A phenylalanine in a loop rich in acidic residues marks the binding site on this target, a phage protein, and the helices on either side add more carboxylates and several hydrophobic side chains. The binder is an antibody Fv. Every structure and outcome described here is a computational prediction, and none is a measurement.

Target sequence: MQLTIKNKDLNTLYRVLDKIKITNMRANRGRAKLLAKVVDKINEYAKDETDLIDMYAAKDKDDKFVIDEHKNIKLADPAKLDELNDLLNELADEEIVIKGGEYSKRFIDFLNFLEECEDEFTSSEIILIDNILEQFEESKKGE

Starting Fv: VH: EVQLQQSGPELVKPGASVKMSCKASGYTFTLNYIHWVKQKPGQGLEWIGYIKPVLGTTKYNEKFKGKATLTSDKSSSTAYMELSSLTSEDSAVYYCARAKSMQYWGQGTLVTVSA VL: DIVMTQSPATLSVTPGDRVSLSCRASQSIRNYLHWYRQKSHESPRLLIKYADQLVSGIPSRFSGSGSGSDFTLSINSVEPEDVGVYYCQNNYAKPYTFGSGTKLEIK

The prefixes H: and L: mark the heavy and light chains, and target residues have no prefix. Numbering is sequential along each chain and follows no antibody scheme. Each mutant is made from, and compared with, the template, meaning the best design so far.

The first mutant combines H:Y33N in CDR-H1 with H:Y104H in CDR-H3, where the tyrosines graze E115 and E118, respectively. The pair is predicted to be harmful. H:N33 has no lasting contact, and H:H104 still only grazes E118. Contacts shift elsewhere, with hydrogen bonds to the E115 and C117 backbones gained and light-chain bonds to N112 and K140 lost, so the smaller side chains may reseat the Fv.

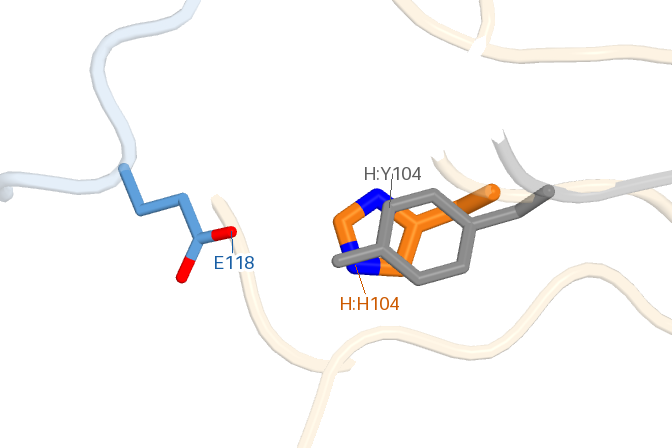
H:Y104H near E118, with the old side chain in gray, the new one in orange and target residues in blue. These views use one predicted model apiece and draw its polar contacts as dashes; some don't hold up in repeat predictions, and the text doesn't count them.

In CDR-L3, L:Y92H replaces a ring that rests on K140 and bonds to its backbone, while L:Y96F removes a hydroxyl bonded to E137. Together they are predicted to be harmless. Both hydrogen bonds disappear, as does the salt bridge from L:K94 to E137, suggesting that this loop's polar contacts contribute little.

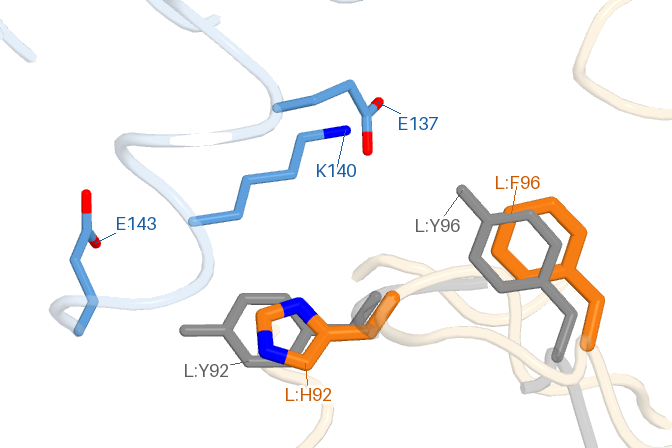
L:Y92H and L:Y96F with E137, K140 and E143.

H:K100T replaces a CDR-H3 lysine that forms salt bridges with E115 and E137, and L:R30I replaces a CDR-L1 arginine that lies against E143 and bonds to its backbone. The prediction is that this mutant is harmful, and it cannot be placed reliably on the target. Losing positive charge opposite an acidic surface is a plausible cause.

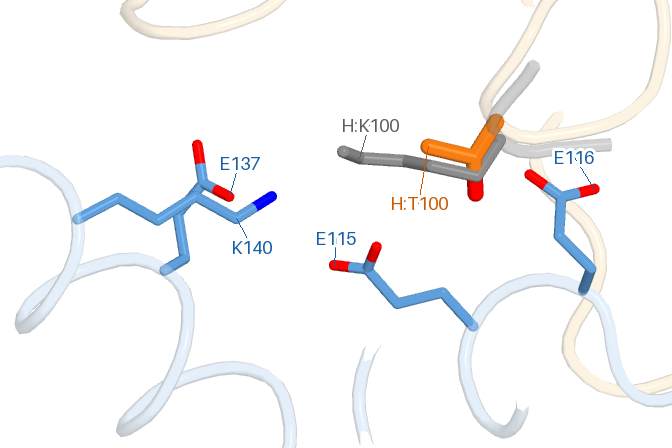
H:K100T with E115, E116, E137 and K140.

H:R98K and H:S101E alter CDR-H3, where the arginine pairs with E118 and the serine hydrogen-bonds to E116 through backbone and side chain. The combination is predicted to be very harmful, leaving no trustworthy model of the complex. A glutamate facing E116 would probably be repelled, although the shorter reach of lysine may also matter.

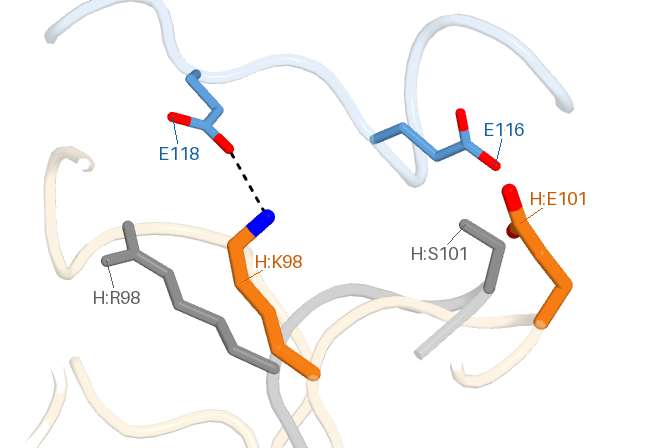
H:S101E and H:R98K with E116 and E118.

L:K94G removes the CDR-L3 side chain that forms a salt bridge with E137. This edit is predicted to be harmless. Glycine makes no replacement contact, so the bridge appears dispensable, perhaps because H:K100 also pairs with E137.

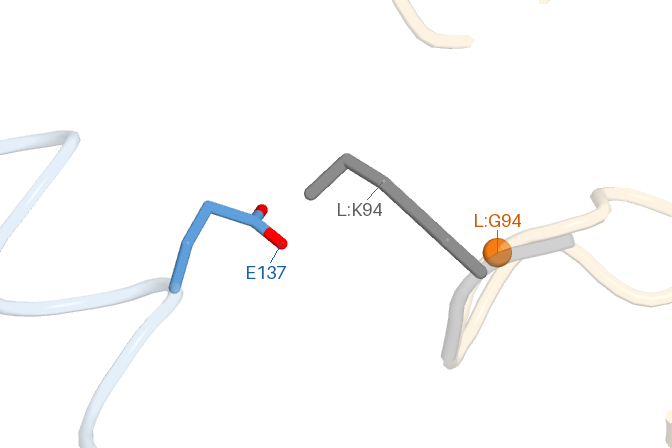
L:K94G near E137.

H:Y33H changes only the tyrosine that skims E115, and is predicted to be harmless. The histidine stays clear of the target, while H:T28 gains a hydrogen bond to E120. The original contact was probably too marginal to be missed.

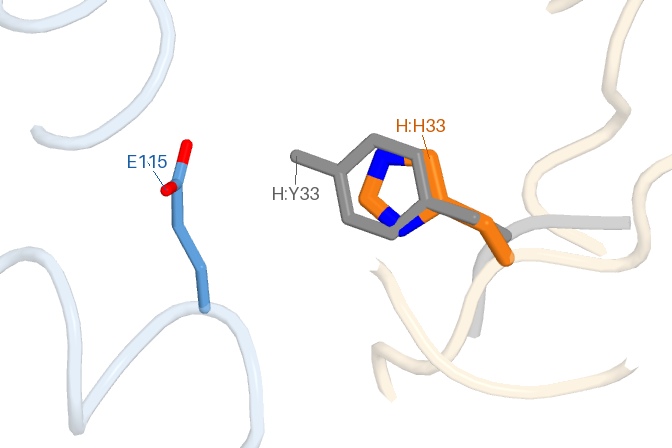
H:Y33H near E115.

H:L31I changes a CDR-H1 leucine nestled against F121 and I129, and L:Y92T replaces the tyrosine on K140. The pair is predicted to be helpful and becomes the template. H:I31 keeps the I129 contact, L:T92 only brushes E137 and K140, and L:Y50 gains a hydrogen bond to E115. Isoleucine may suit the hydrophobic patch, but the contacts do not clearly explain the gain or assign it to either edit.

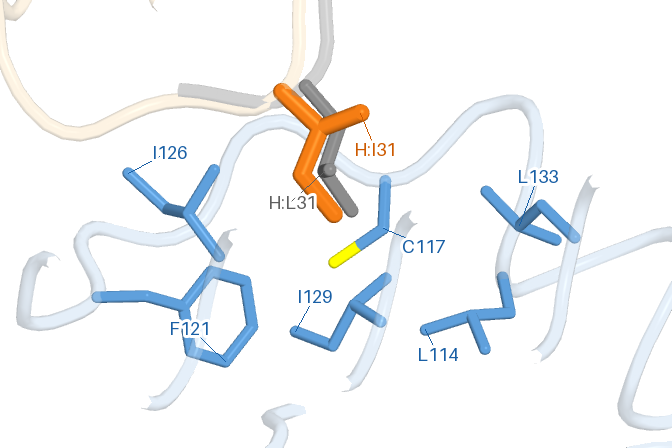
H:L31I among L114, C117, F121, I126, I129 and L133.

H:S101Y replaces the serine bonded to E116, and L:R30Y the arginine, which now bonds to the K140 backbone. These edits are predicted to be very harmful. H:Y101 leans on E116 without hydrogen bonding, L:Y30 skims K140 and G142, and L:Y50 loses its bonds to N112, E115 and E116. A bulky ring at H:101 may crowd this polar network.

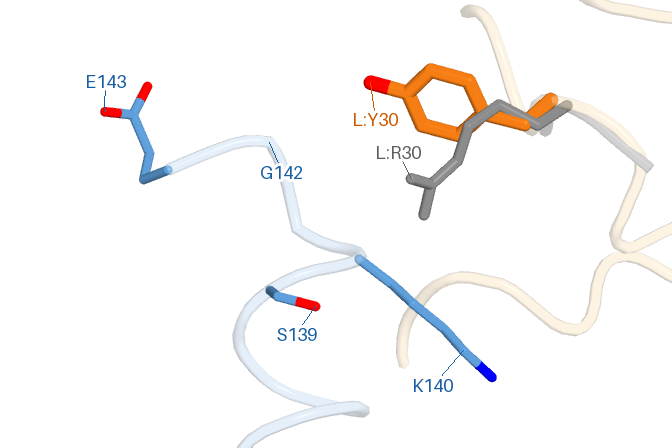
L:R30Y with S139, K140, G142 and E143.

H:F29N changes a CDR-H1 residue whose backbone hydrogen-bonds to that of F121. Predicted to be helpful, it is carried forward. The asparagine retains that bond and also meets I126, while H:T30 settles against E120. The smaller side chain may let the loop fit the target more closely.

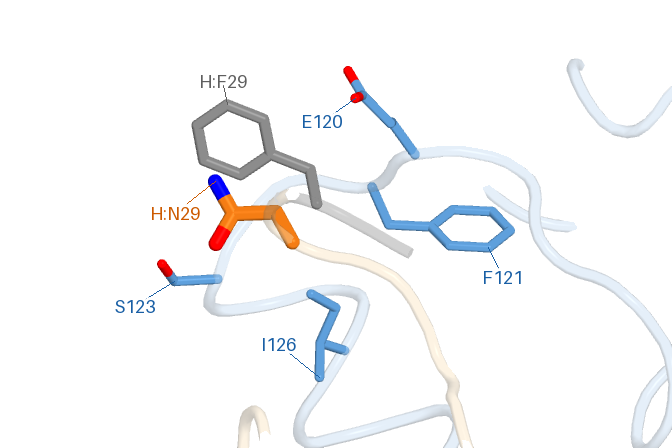
H:F29N with E120, F121, S123 and I126.

H:K100R replaces the lysine that lies along E115 and pairs with E137, close to the like-charged K140. The exchange is predicted to be harmless. Arginine keeps this arrangement and adds a salt bridge to E115, suggesting that either long cation serves.

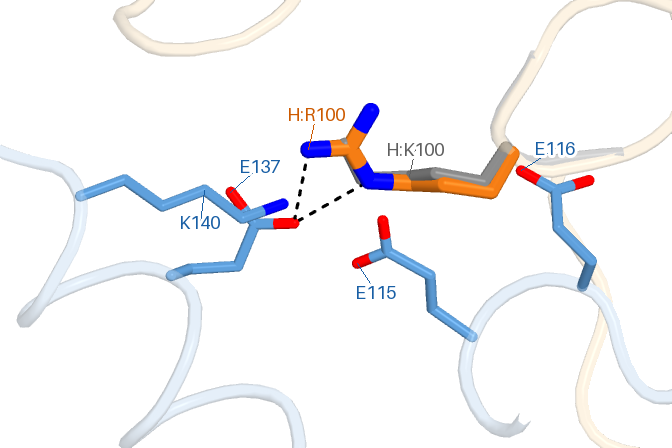
H:K100R with E115, E116, E137 and K140.

H:Y104R and L:Y96K put cations in place of tyrosines that graze E118 and hydrogen-bond to E137, respectively. Their joint effect is predicted to be harmful. Neither forms a salt bridge: H:R104 loses touch with the target and L:K96 hardly reaches E137. Since phenylalanine was tolerated at L:96, lost rings or unpaired charges are likelier causes than the lost hydrogen bond.

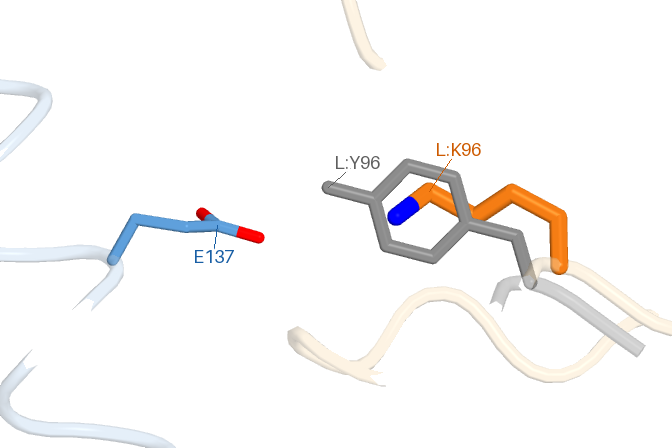
L:Y96K near E137.

H:I31M replaces the isoleucine against I126 and I129, and H:K52Y the CDR-H2 lysine bridging D130 and E134. This mutant is predicted to be very harmful, and its position on the target is uncertain. Tyrosine cannot balance those carboxylates, which may explain the result, though methionine could also fit poorly.

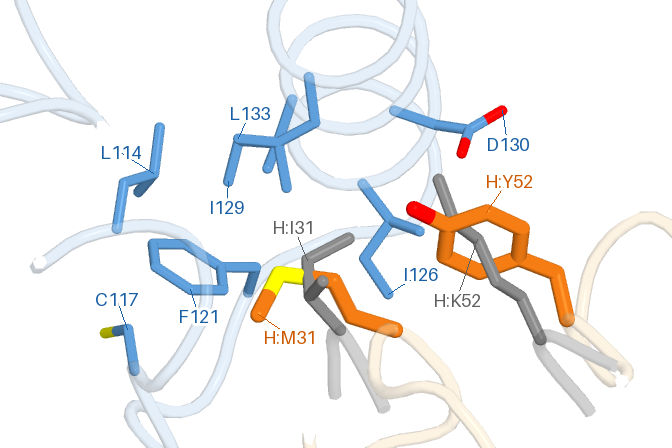
H:I31M and H:K52Y with F121, I126, I129, D130 and L133.

H:T28L removes a CDR-H1 hydroxyl bonded to E120, and H:T57N changes a CDR-H2 residue in faint contact with D130 and E134. Both together are predicted to be harmless. The leucine just reaches E120 and the asparagine D130, as might be expected of tolerant positions at the rim.

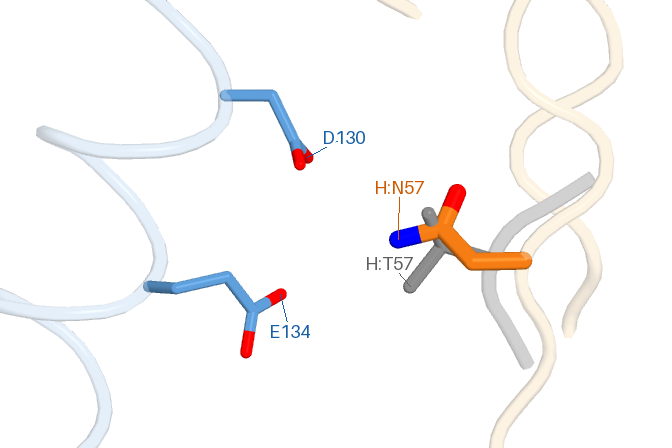
H:T57N with D130 and E134.

H:A99K lengthens a CDR-H3 residue that scarcely reaches E116 and E118, while L:Y32F removes the hydroxyl from a CDR-L1 tyrosine that bonds to N112 and lies against N112 and K140. The mutant is predicted to be helpful and becomes the template. H:K99 forms salt bridges with both glutamates and bonds to the E116 backbone, and H:Y104 now hydrogen-bonds to E118. L:F32 sits against I108, F136 and K140. Better charge pairing and nonpolar contact may both contribute.

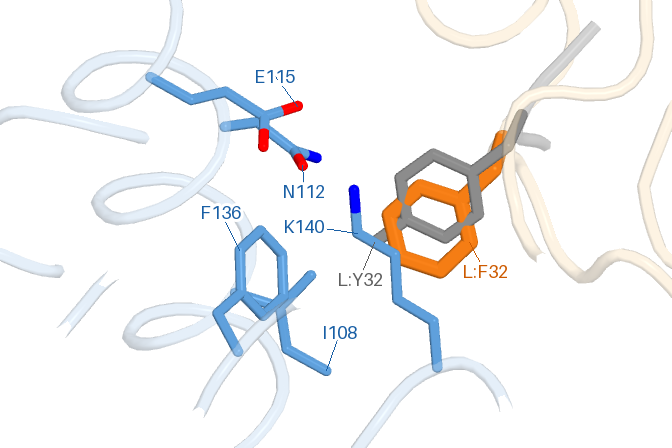
L:Y32F with I108, N112, E115, F136 and K140.

H:K99D reverses the charge between E116 and E118, and L:R30S shortens the arginine resting on E143. The result is predicted to be harmful. H:D99 faces like charges, H:Y104 lets go of E118, and L:S30 makes no persistent contact. Repulsion is the likeliest explanation.

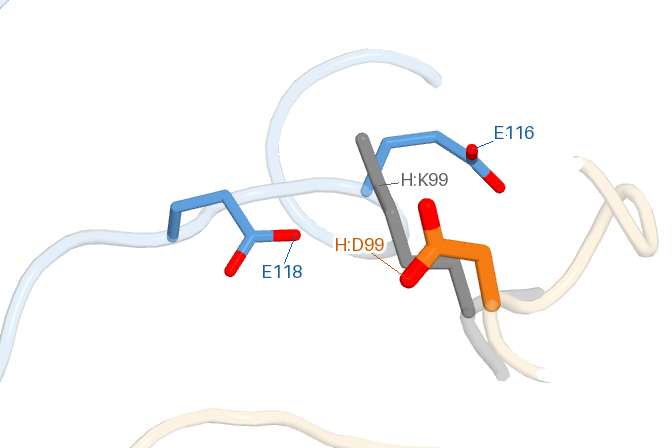
H:K99D with E116 and E118.

H:Y33L replaces the tyrosine that grazes E115 and L133, and L:R30A truncates the arginine on E143. This pair is predicted to be harmless. The leucine stays off the target and the alanine scarcely meets E143. The arginine thus seems dispensable, which points toward the heavy-chain edits in the harmful mutants that also changed L:R30.

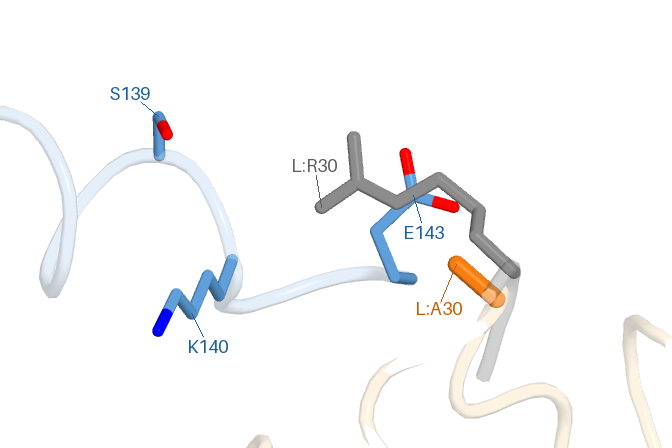
L:R30A with S139, K140 and E143.

The best design carries H:F29N, H:L31I, H:A99K, L:Y32F and L:Y92T. It is predicted to be far better than the starting Fv, and its interface is modelled with confidence.

Final Fv: VH: EVQLQQSGPELVKPGASVKMSCKASGYTNTINYIHWVKQKPGQGLEWIGYIKPVLGTTKYNEKFKGKATLTSDKSSSTAYMELSSLTSEDSAVYYCARKKSMQYWGQGTLVTVSA VL: DIVMTQSPATLSVTPGDRVSLSCRASQSIRNFLHWYRQKSHESPRLLIKYADQLVSGIPSRFSGSGSGSDFTLSINSVEPEDVGVYYCQNNTAKPYTFGSGTKLEIK

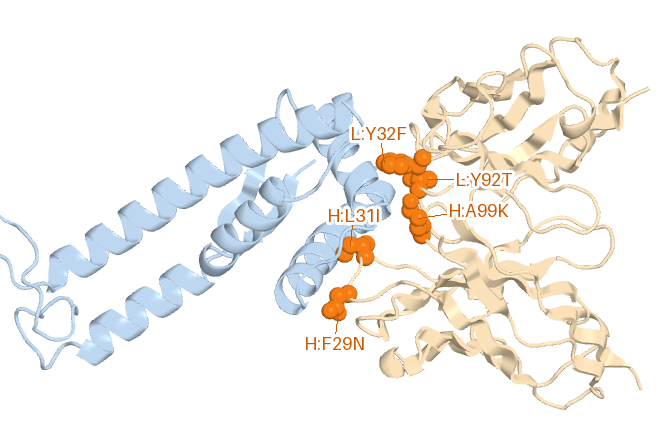
The final complex, with the target in pale blue, the binder in pale orange and side chains that differ from the start as orange spheres.

The predictions favor a binder that meets this target's carboxylates with well-placed cations: lysine at H:99 for E116 and E118, lysine or arginine at H:100 for E115 and E137, and lysine at H:52 for D130 and E134. They also favor a small hydrogen-bonding serine at H:101 and tyrosine at H:104. The hydrophobic patches are served by isoleucine at H:31, against F121 and I129, and phenylalanine at L:32, against I108 and F136, while asparagine suits H:29. Apart from H:29 and H:100, these preferences are inferred from combined edits. H:28, H:33, H:57, L:30 and L:94 appear more forgiving. The changes to avoid are acids facing E116 or E118, bulk at H:101, removal of the central cations, and added charges that find no partner.